The target was a lithostathine-1-alpha-like protein from marsupials (Metatheria), or possibly one domain of it.

Target sequence: MLSAMISPSFSGLLFTCLLLPGLTQSQEKALGSPSARSSCSPGFGFHGSHCYGLLGPKETWNPAELLCLGYPSGHLVSLFNEAEVSFVATMMVENDIGENPVWIGLHDPNKNRRWRWSSSALYLYQAWGKGSPSRTSSKYCVSLTSESDFQSWKDEPCHKQYKFPASSQPREKKPEEEFGILLLWSQRRAMVKKNEPVPRLLHP

The site was built mainly from two helical stretches and their neighbouring loops, and the binder was an 83-residue minibinder with four helices.

Starting binder sequence: MTLAEKYFEKAIKILREKDDEKRKKKLEKLGKKLRKDIKEKLENSDDAENLAKMLLIYKLITQELGVEERFEELIQEMKEMLN

Structure prediction before any mutation:
């Protein structure tokens, strides 16, 4: 009785779970879902507390940045260490974008050779390719180069049209976390509502 | 269409303009309108998500115009309006 019910066929199935496609698929889908632990938008991958996704079609730098704003705290990707560079580079290879560069969030908006992330993150980490940034007066945007396997940066004219990796935050981010002023605003509105309907407020 | 969505559509169209001088001129005009609408919505709306999106678009406009101090000035102005 016990050996037949606990027989290798049943114990093996339960133990390996791999023989139950429906349950395994359910777990795999939930674990692979951007909304599980990471809460990333569909098609984005979680890494180091950020969500990353490759967007297209090809755009010039400014429209590319604006399109990223459609995602929670979305921007053209900012890069702060070699692990992030490697993750994004792997994403480019997996998407088979060929020999085309991709935009990143680094740019020189004031045309004064002071590079800034569009995310407003602090610019400390650098991965410039050989000879970059150039001395040119017309290259105010930054790409990852295909010849470096997307490991290195190159300054480029902002009117070039490339695909672009975006970074964003998990989907549960609230407006108040994006802008602290909105937290104050919603708290004040809640206090005003509370005071207005109470009879003790027979006043303004 | 929310007001943020309308501004998003206008901004993307302007940012695709290839004439740098025309683009900046149009962004200046859009930025002025957007700044005014943000302040009005702060007083008249309870839609925090729409307001956050409008602020993000305004921030991008100020960055592209090289006038990021205008965004900080707006934030300070909003704080004063809440007092």
């Amino acid at each position: 009785m016990l050996s037949a019910m606990i027989s290798p066929s049943f114990s093996g199935l339960l133990f390996t779970c791999l023989l139950l496609p429906g349950l395994t698929q359910s777990q795999e889908k939930a674990l692979g879902s951007p909304s599980a632990r990471s809460s990333c938008s569909p098609g984005f991958g979680f890494h180091g507390s950020h969500c990353y996704g490759l967007l297209g079609p090809k755009e010039t730098w400014n429209p590319a940045e604006l399109l990223c704003l459609g995602y929670p705290s979305g921007h053209l990707v900012s890069l702060f260490n070699e692990a992030e560079v490697s993750f994004v580079a792997t994403m480019m290879v997996e998407n088979d974008i060929g020999e085309n560069p991709v935009w990143i969030g680094l740019h020189d908006p004031n045309k004064n050779r002071r590079w800034r992330w569009s995310s407003s993150a602090l610019y400390l980490y650098q991965a410039w390719g050989k000879g970059s940034p150039s001395r040119t007066s017309s290259k105010y945007c930054v790409s990852l180069t295909s010849e470096s396997d997307f490991q290195s940066w190159k300054d480029e004219p902002c009117h070039k049209q490339y695909k672009f990796p975006a970074s964003s935050q998990p989907r549960e981010k609230k407006p108040e976390e994006e802008f602290g002023i909105l937290l104050l605003w919603s708290q004040r509105r809640a206090m005003v509502k509370k005071n207005e309907p109470v009879p003790r407020l027979l006043h303004p | 269409m929310t007001l943020a969505e309308k501004y998003f559509e206008k901004a993307i169209k302007i940012l695709r303009e290839k004439d740098d001088e025309k683009r900046k001129k149009k962004l200046e005009k859009l930025g002025k309108k957007l700044r005014k609408d943000i302040k009005e919505k702060l007083e008249n709306s309870d839609d925090a998500e729409n307001l956050a999106k409008m602020l993000l678009i305004y921030k991008l406009i100020t960055q592209e115009l090289g006038v990021e101090e205008r965004f900080e000035e707006l934030i300070q102005e909003m704080k004063e309006m809440l007092n």

One target stretch ran from W61 to G70, with E59 just before it, and faced the binder's first and third helices. The other ran from I181 to R189 and, with F179 in the preceding loop, met the second, third and fourth helices. A structure prediction model produced all the structures and binding outcomes described here, and none was measured. Each variant carried one replacement and was compared with the reference, meaning the best design up to that point.

## Variant 1: K79M

Replacing K with M at position 79 left predicted binding unchanged. This fourth-helix lysine lay against target I181, and methionine did the same. Both have long, flexible side chains, so the contact probably had little need of the charge. The starting design remained the reference.

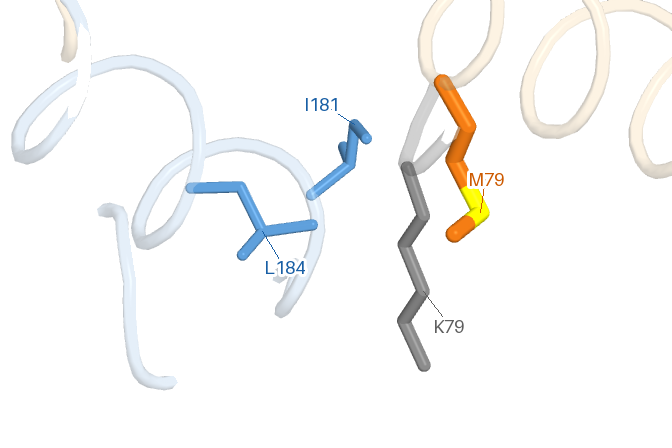
K to M at position 79, with the old side chain in gray, the new one in orange, and target I181 and L184 in blue. The close-ups each come from a single predicted structure, whose polar contacts are dashed; a bond that most other predictions lack is treated as absent in the text.

## Variant 2: D46Q

D to Q at position 46 made no appreciable difference to predicted binding and was not kept. From the loop after the second helix, aspartate only grazed target W185 and R189, whereas the longer glutamine rested against R189. Losses elsewhere, including the salt bridge from binder E68 to target R116, may have offset that contact.

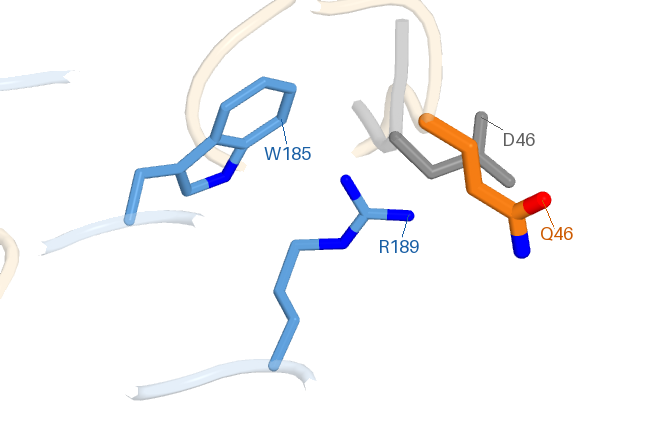
D to Q at position 46, beside target W185 and R189.

## Variant 3: R16L

With R to L at position 16, the binder was predicted to bind far more weakly. The first-helix arginine had formed a salt bridge with target E59 and leaned on P63. The variant could not be placed reliably, so its contacts were unknown, but leucine cannot pair with a carboxylate, which suggested that the charge mattered.

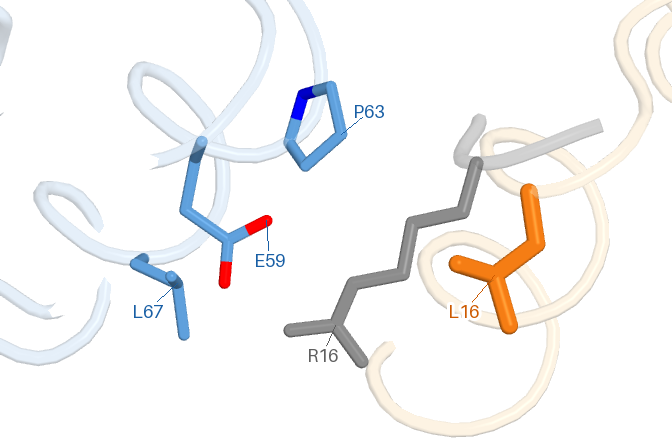
R to L at position 16, overlaid on the reference pose with target E59, P63 and L67.

## Variant 4: F71W

Expected affinity held steady after F to W at position 71, in the fourth helix. Either ring lay against target F179, so the larger indole found no additional partner. Elsewhere, binder L56 reached target L69, while binder E68 lost its salt bridge to target R116. Phenylalanine stayed.

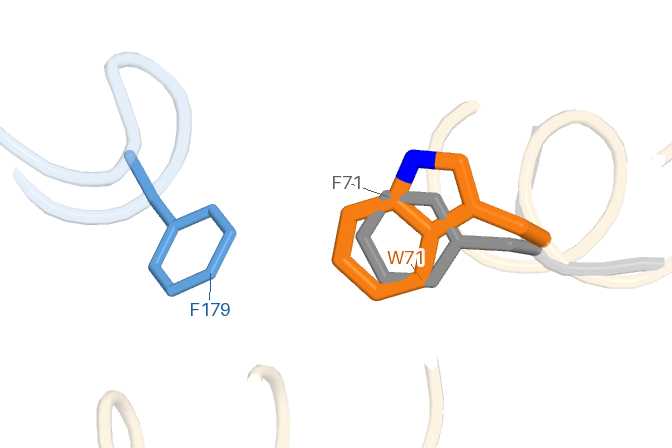
F to W at position 71 near target F179, with the old binder superposed on the new pose.

## Variant 5: R16N

R to N at position 16 sharply reduced predicted binding. As with leucine, no dependable pose emerged. Asparagine is polar but short and neutral, so polarity alone apparently could not stand in for arginine's salt bridge to target E59 and its contact with P63.

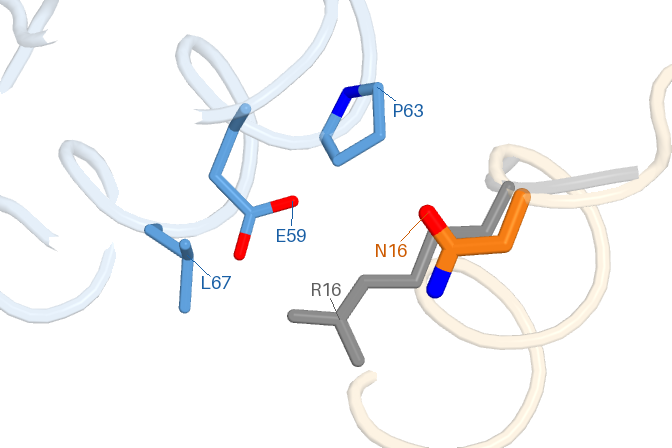
R to N at position 16, overlaid on the reference pose with target E59, P63 and L67.

## Variant 6: E64H

Predicted binding was essentially unchanged by E to H at position 64, in the third helix. Histidine preserved glutamate's hydrogen bond and packing with target N62 and also touched W61 and E65. Binder L56 gained target L69, while binder I12 lost target P63. The wider contact brought no net benefit, and glutamate was retained.

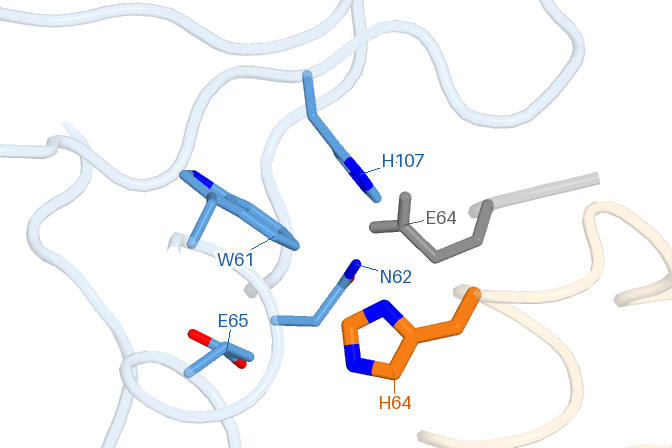
E to H at position 64, among target W61, N62, E65 and H107.

## Variant 7: L42P

The modelled interface deteriorated with L to P at position 42. This second-helix leucine had packed against target W185 and made a backbone hydrogen bond to it. The variant's placement was uncertain, but proline may have distorted the helix and disturbed both interactions.

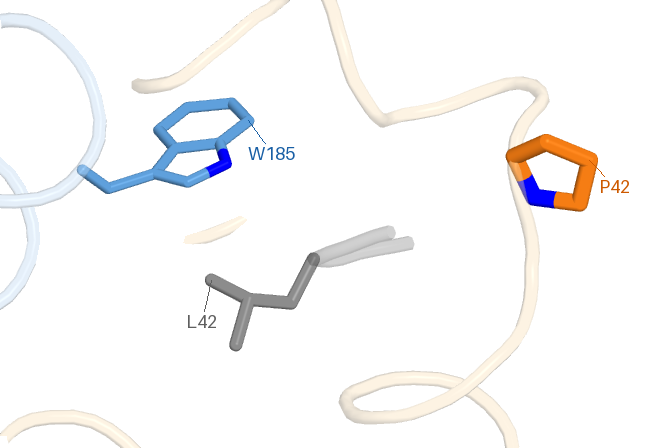
L to P at position 42, overlaid on the reference pose beside target W185.

## Variant 8: K79L

K to L at position 79 neither enhanced nor reduced expected affinity. Leucine rested on target I181, as lysine and methionine had. New contacts appeared elsewhere, including a backbone hydrogen bond from binder E43 to target R189 and a salt bridge from binder D46 to target K193, yet they yielded no advantage. Lysine stayed.

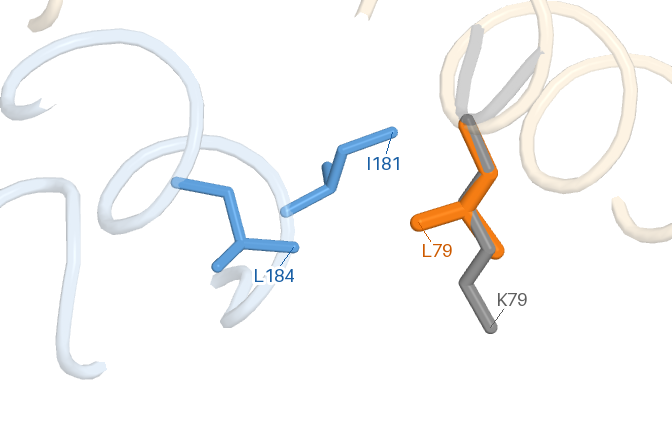
K to L at position 79 near target I181 and L184, with the old binder superposed on the new pose.

## Variant 9: A52P

A to P at position 52 was expected to reduce affinity greatly. Alanine had sat in the third helix against target P175 and F179, and with proline there was no trustworthy pose. Proline lacks the amide hydrogen needed for helical hydrogen bonding, so it probably disrupted a helix that served both halves of the site.

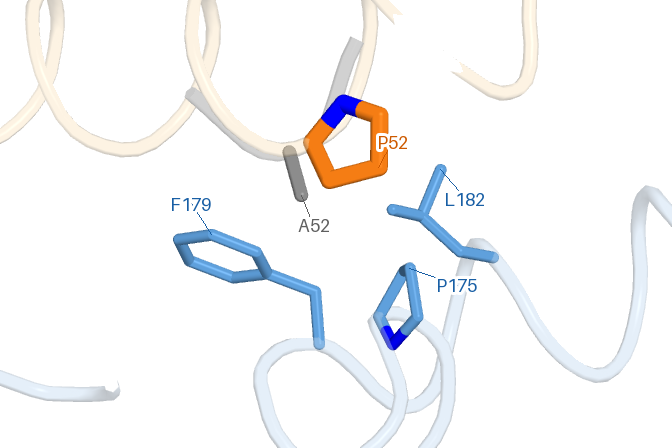
A to P at position 52, overlaid on the reference pose with target P175, F179 and L182.

## Variant 10: L15F

L to F at position 15 greatly improved predicted binding, and this variant became the reference. From the first helix, phenylalanine met the same target residues as leucine: N62, P63 and L66. Its broad, flat ring plausibly covered that patch more fully.

The third helix also adjusted. Binder L56, L60 and Q63 gained contacts with target L69, N62 and P109, respectively, while binder E64 stopped packing against N62. Some of the benefit may therefore have come from better seating of the binder as a whole.

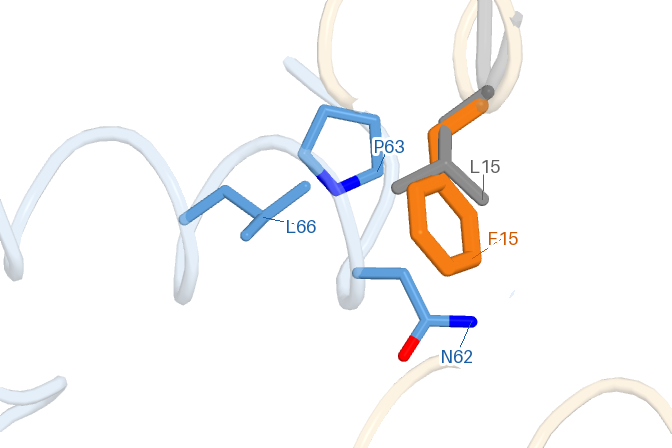
L to F at position 15 near target N62, P63 and L66, with the old binder superposed on the new pose.

## Variant 11: A52I

After A to I at position 52, the binder was predicted to bind more tightly, and the replacement joined F15 in the reference. Alanine had touched target P175 and F179, whereas isoleucine lay against L182, a natural partner for a branched hydrocarbon.

Among other shifts, binder I75 reached target F179 and binder M81 made a backbone hydrogen bond to target R188, while binder L51 gave up L182. Better hydrophobic filling was a likely explanation, though these rearrangements could also have contributed.

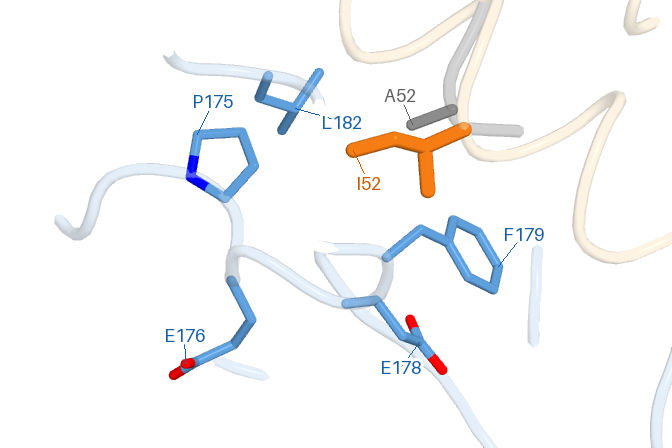
A to I at position 52, with target P175, E176, E178, F179 and L182.

## Variant 12: I52G

I to G at position 52 made the modelled interface deteriorate badly. Where isoleucine had pressed against target L182, glycine hardly reached P175, F179 or L182. Binder L51 and L55 picked up contact with L182, evidently without compensating. Glycine probably left a gap and made the helix more flexible, and I52 was kept.

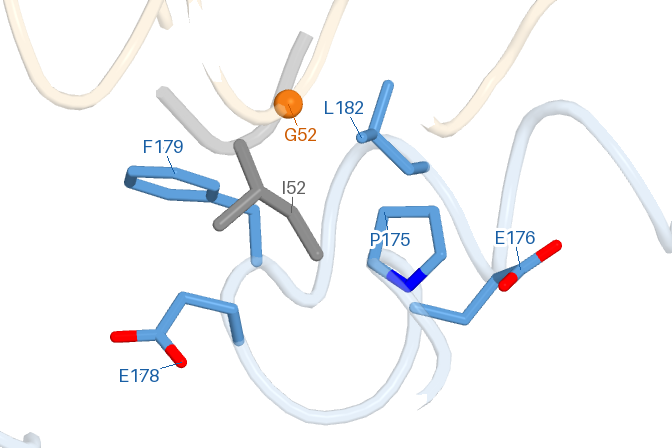
I to G at position 52, with target P175, E176, E178, F179 and L182.

## Variant 13: F15R

Predicted binding fell steeply with F to R at position 15. The ring had covered target N62, P63 and L66, and the arginine variant had no reliable placement. A patch that accommodated leucine and preferred phenylalanine was presumably a poor place to bury a charge.

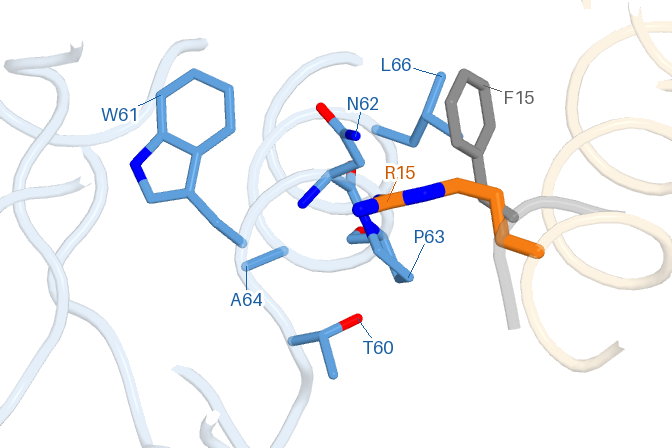
F to R at position 15, overlaid on the reference pose with target T60, W61, N62, P63, A64 and L66.

## Variant 14: Q63E

Q to E at position 63, in the third helix, left expected affinity about where it was. Glutamate kept the contact with target P109 and added a salt bridge to R116, but binder K59 lost its hydrogen bond to target S120. The two effects may have cancelled, and the replacement was not carried forward.

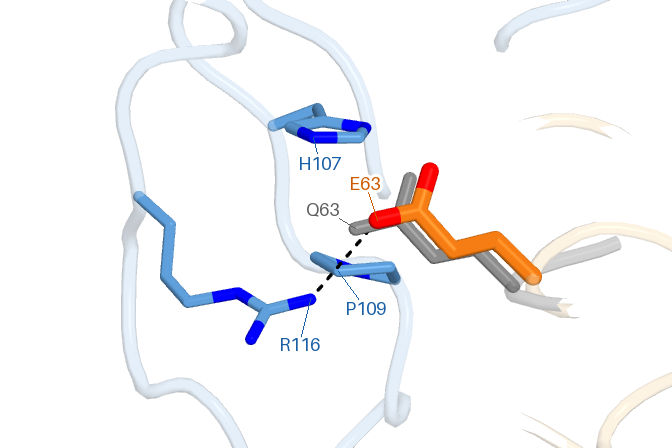
Q to E at position 63, beside target H107, P109 and R116.

## Variant 15: N83M

No real change in predicted binding followed N to M at position 83, the binder's C terminus. Asparagine only brushed target P199, L201 and L202, and methionine found no consistent partner. With so little to pack against, added hydrophobicity seemed to offer nothing, and the reference stood.

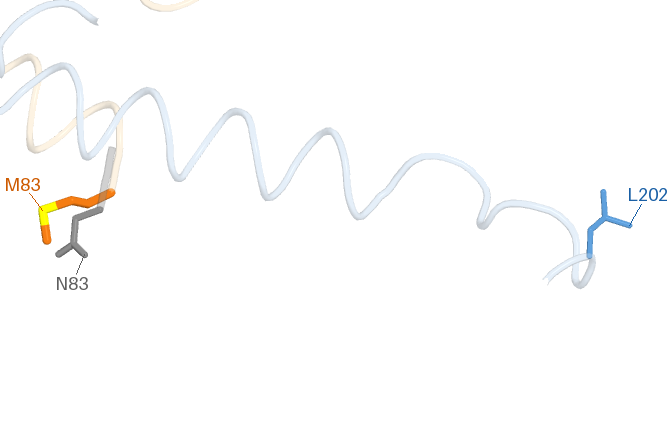
N to M at position 83, with target L202.

## Variant 16: L60G

The variant with L to G at position 60 was predicted to bind much more weakly. This third-helix leucine had lain against target N62, E65 and L66, sharing part of the patch covered by binder F15. No convincing pose was obtained with glycine, which likely both removed that packing and loosened the helix.

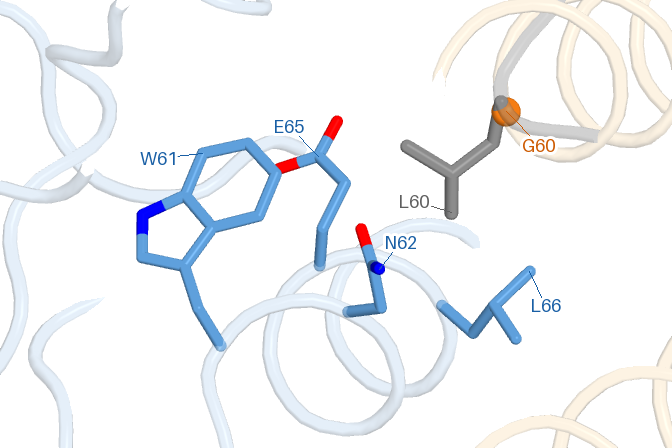
L to G at position 60, overlaid on the reference pose with target W61, N62, E65 and L66.

## Variant 17: F8R

F to R at position 8 was expected to enhance affinity, and it entered the reference alongside F15 and I52. The first-helix phenylalanine had rested on target L66 and L67. Arginine lay along L66, L69 and G70 and hydrogen-bonded to the backbone of L66. Carbonyls near a helix end are often available to donors, so arginine plausibly suited this spot by packing with its stem and bonding with its tip.

Elsewhere, binder D46 gained a salt bridge to target R189 and binder L82 met target I181, while some contacts with target N62 and P63 were lost.

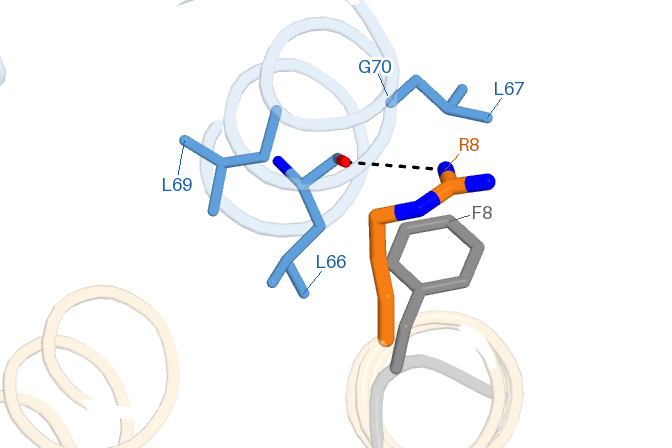
F to R at position 8, with target L66, L67, L69 and G70.

## Variant 18: R16K

With R to K at position 16, predicted binding was unchanged, and arginine stayed. Lysine preserved both the salt bridge to target E59 and the contact with P63. Set beside the leucine and asparagine results, this suggested that the position needed a long, positively charged side chain, and that either basic residue would do.

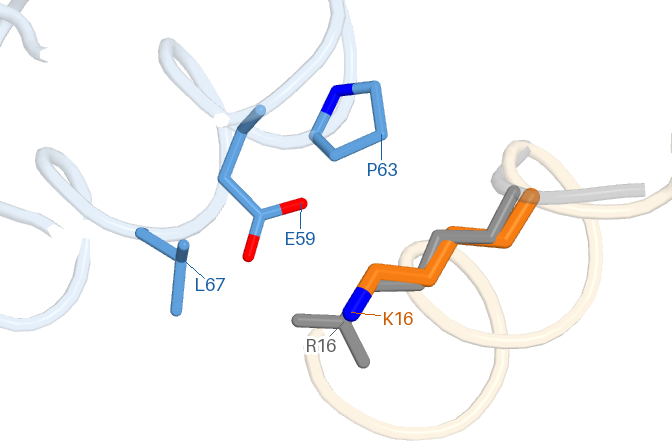
R to K at position 16, beside target E59, P63 and L67.

## The resulting design

The best design was variant 17, which combined F to R at position 8, L to F at position 15 and A to I at position 52. It was predicted to bind far more tightly than the start, and its interface was modelled with confidence.

Final binder sequence: MTLAEKYREKAIKIFREKDDEKRKKKLEKLGKKLRKDIKEKLENSDDAENLIKMLLIYKLITQELGVEERFEELIQEMKEMLN

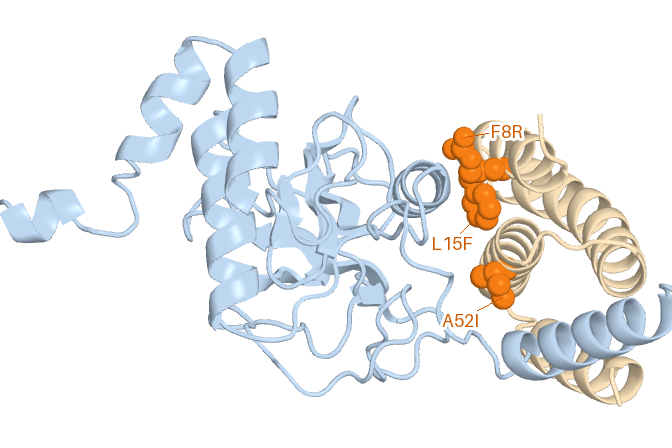
The whole final complex, with the target in pale blue, the binder in pale orange and the side chains that differ from the start as orange spheres.

## What the target wanted from a binder

Around target N62, P63 and L66, the predictions favored substantial nonpolar side chains: phenylalanine at binder position 15 and leucine at 60. Flanking these, they favored arginine or lysine at position 16 to pair with target E59, and arginine at position 8 to reach the backbone of target L66.

On the other half of the site, they favored hydrophobic packing, with isoleucine at binder position 52 against target L182 and leucine at position 42 against target W185, although the latter was compared only with proline. Binder positions 46, 63, 64, 71, 79 and 83 tolerated the replacements tried, and extra contacts there did not improve predicted binding.

The changes to avoid, on these predictions, were a neutral residue at binder position 16, arginine at 15, proline at the helical positions 42 and 52, and glycine at the packing positions 52 and 60.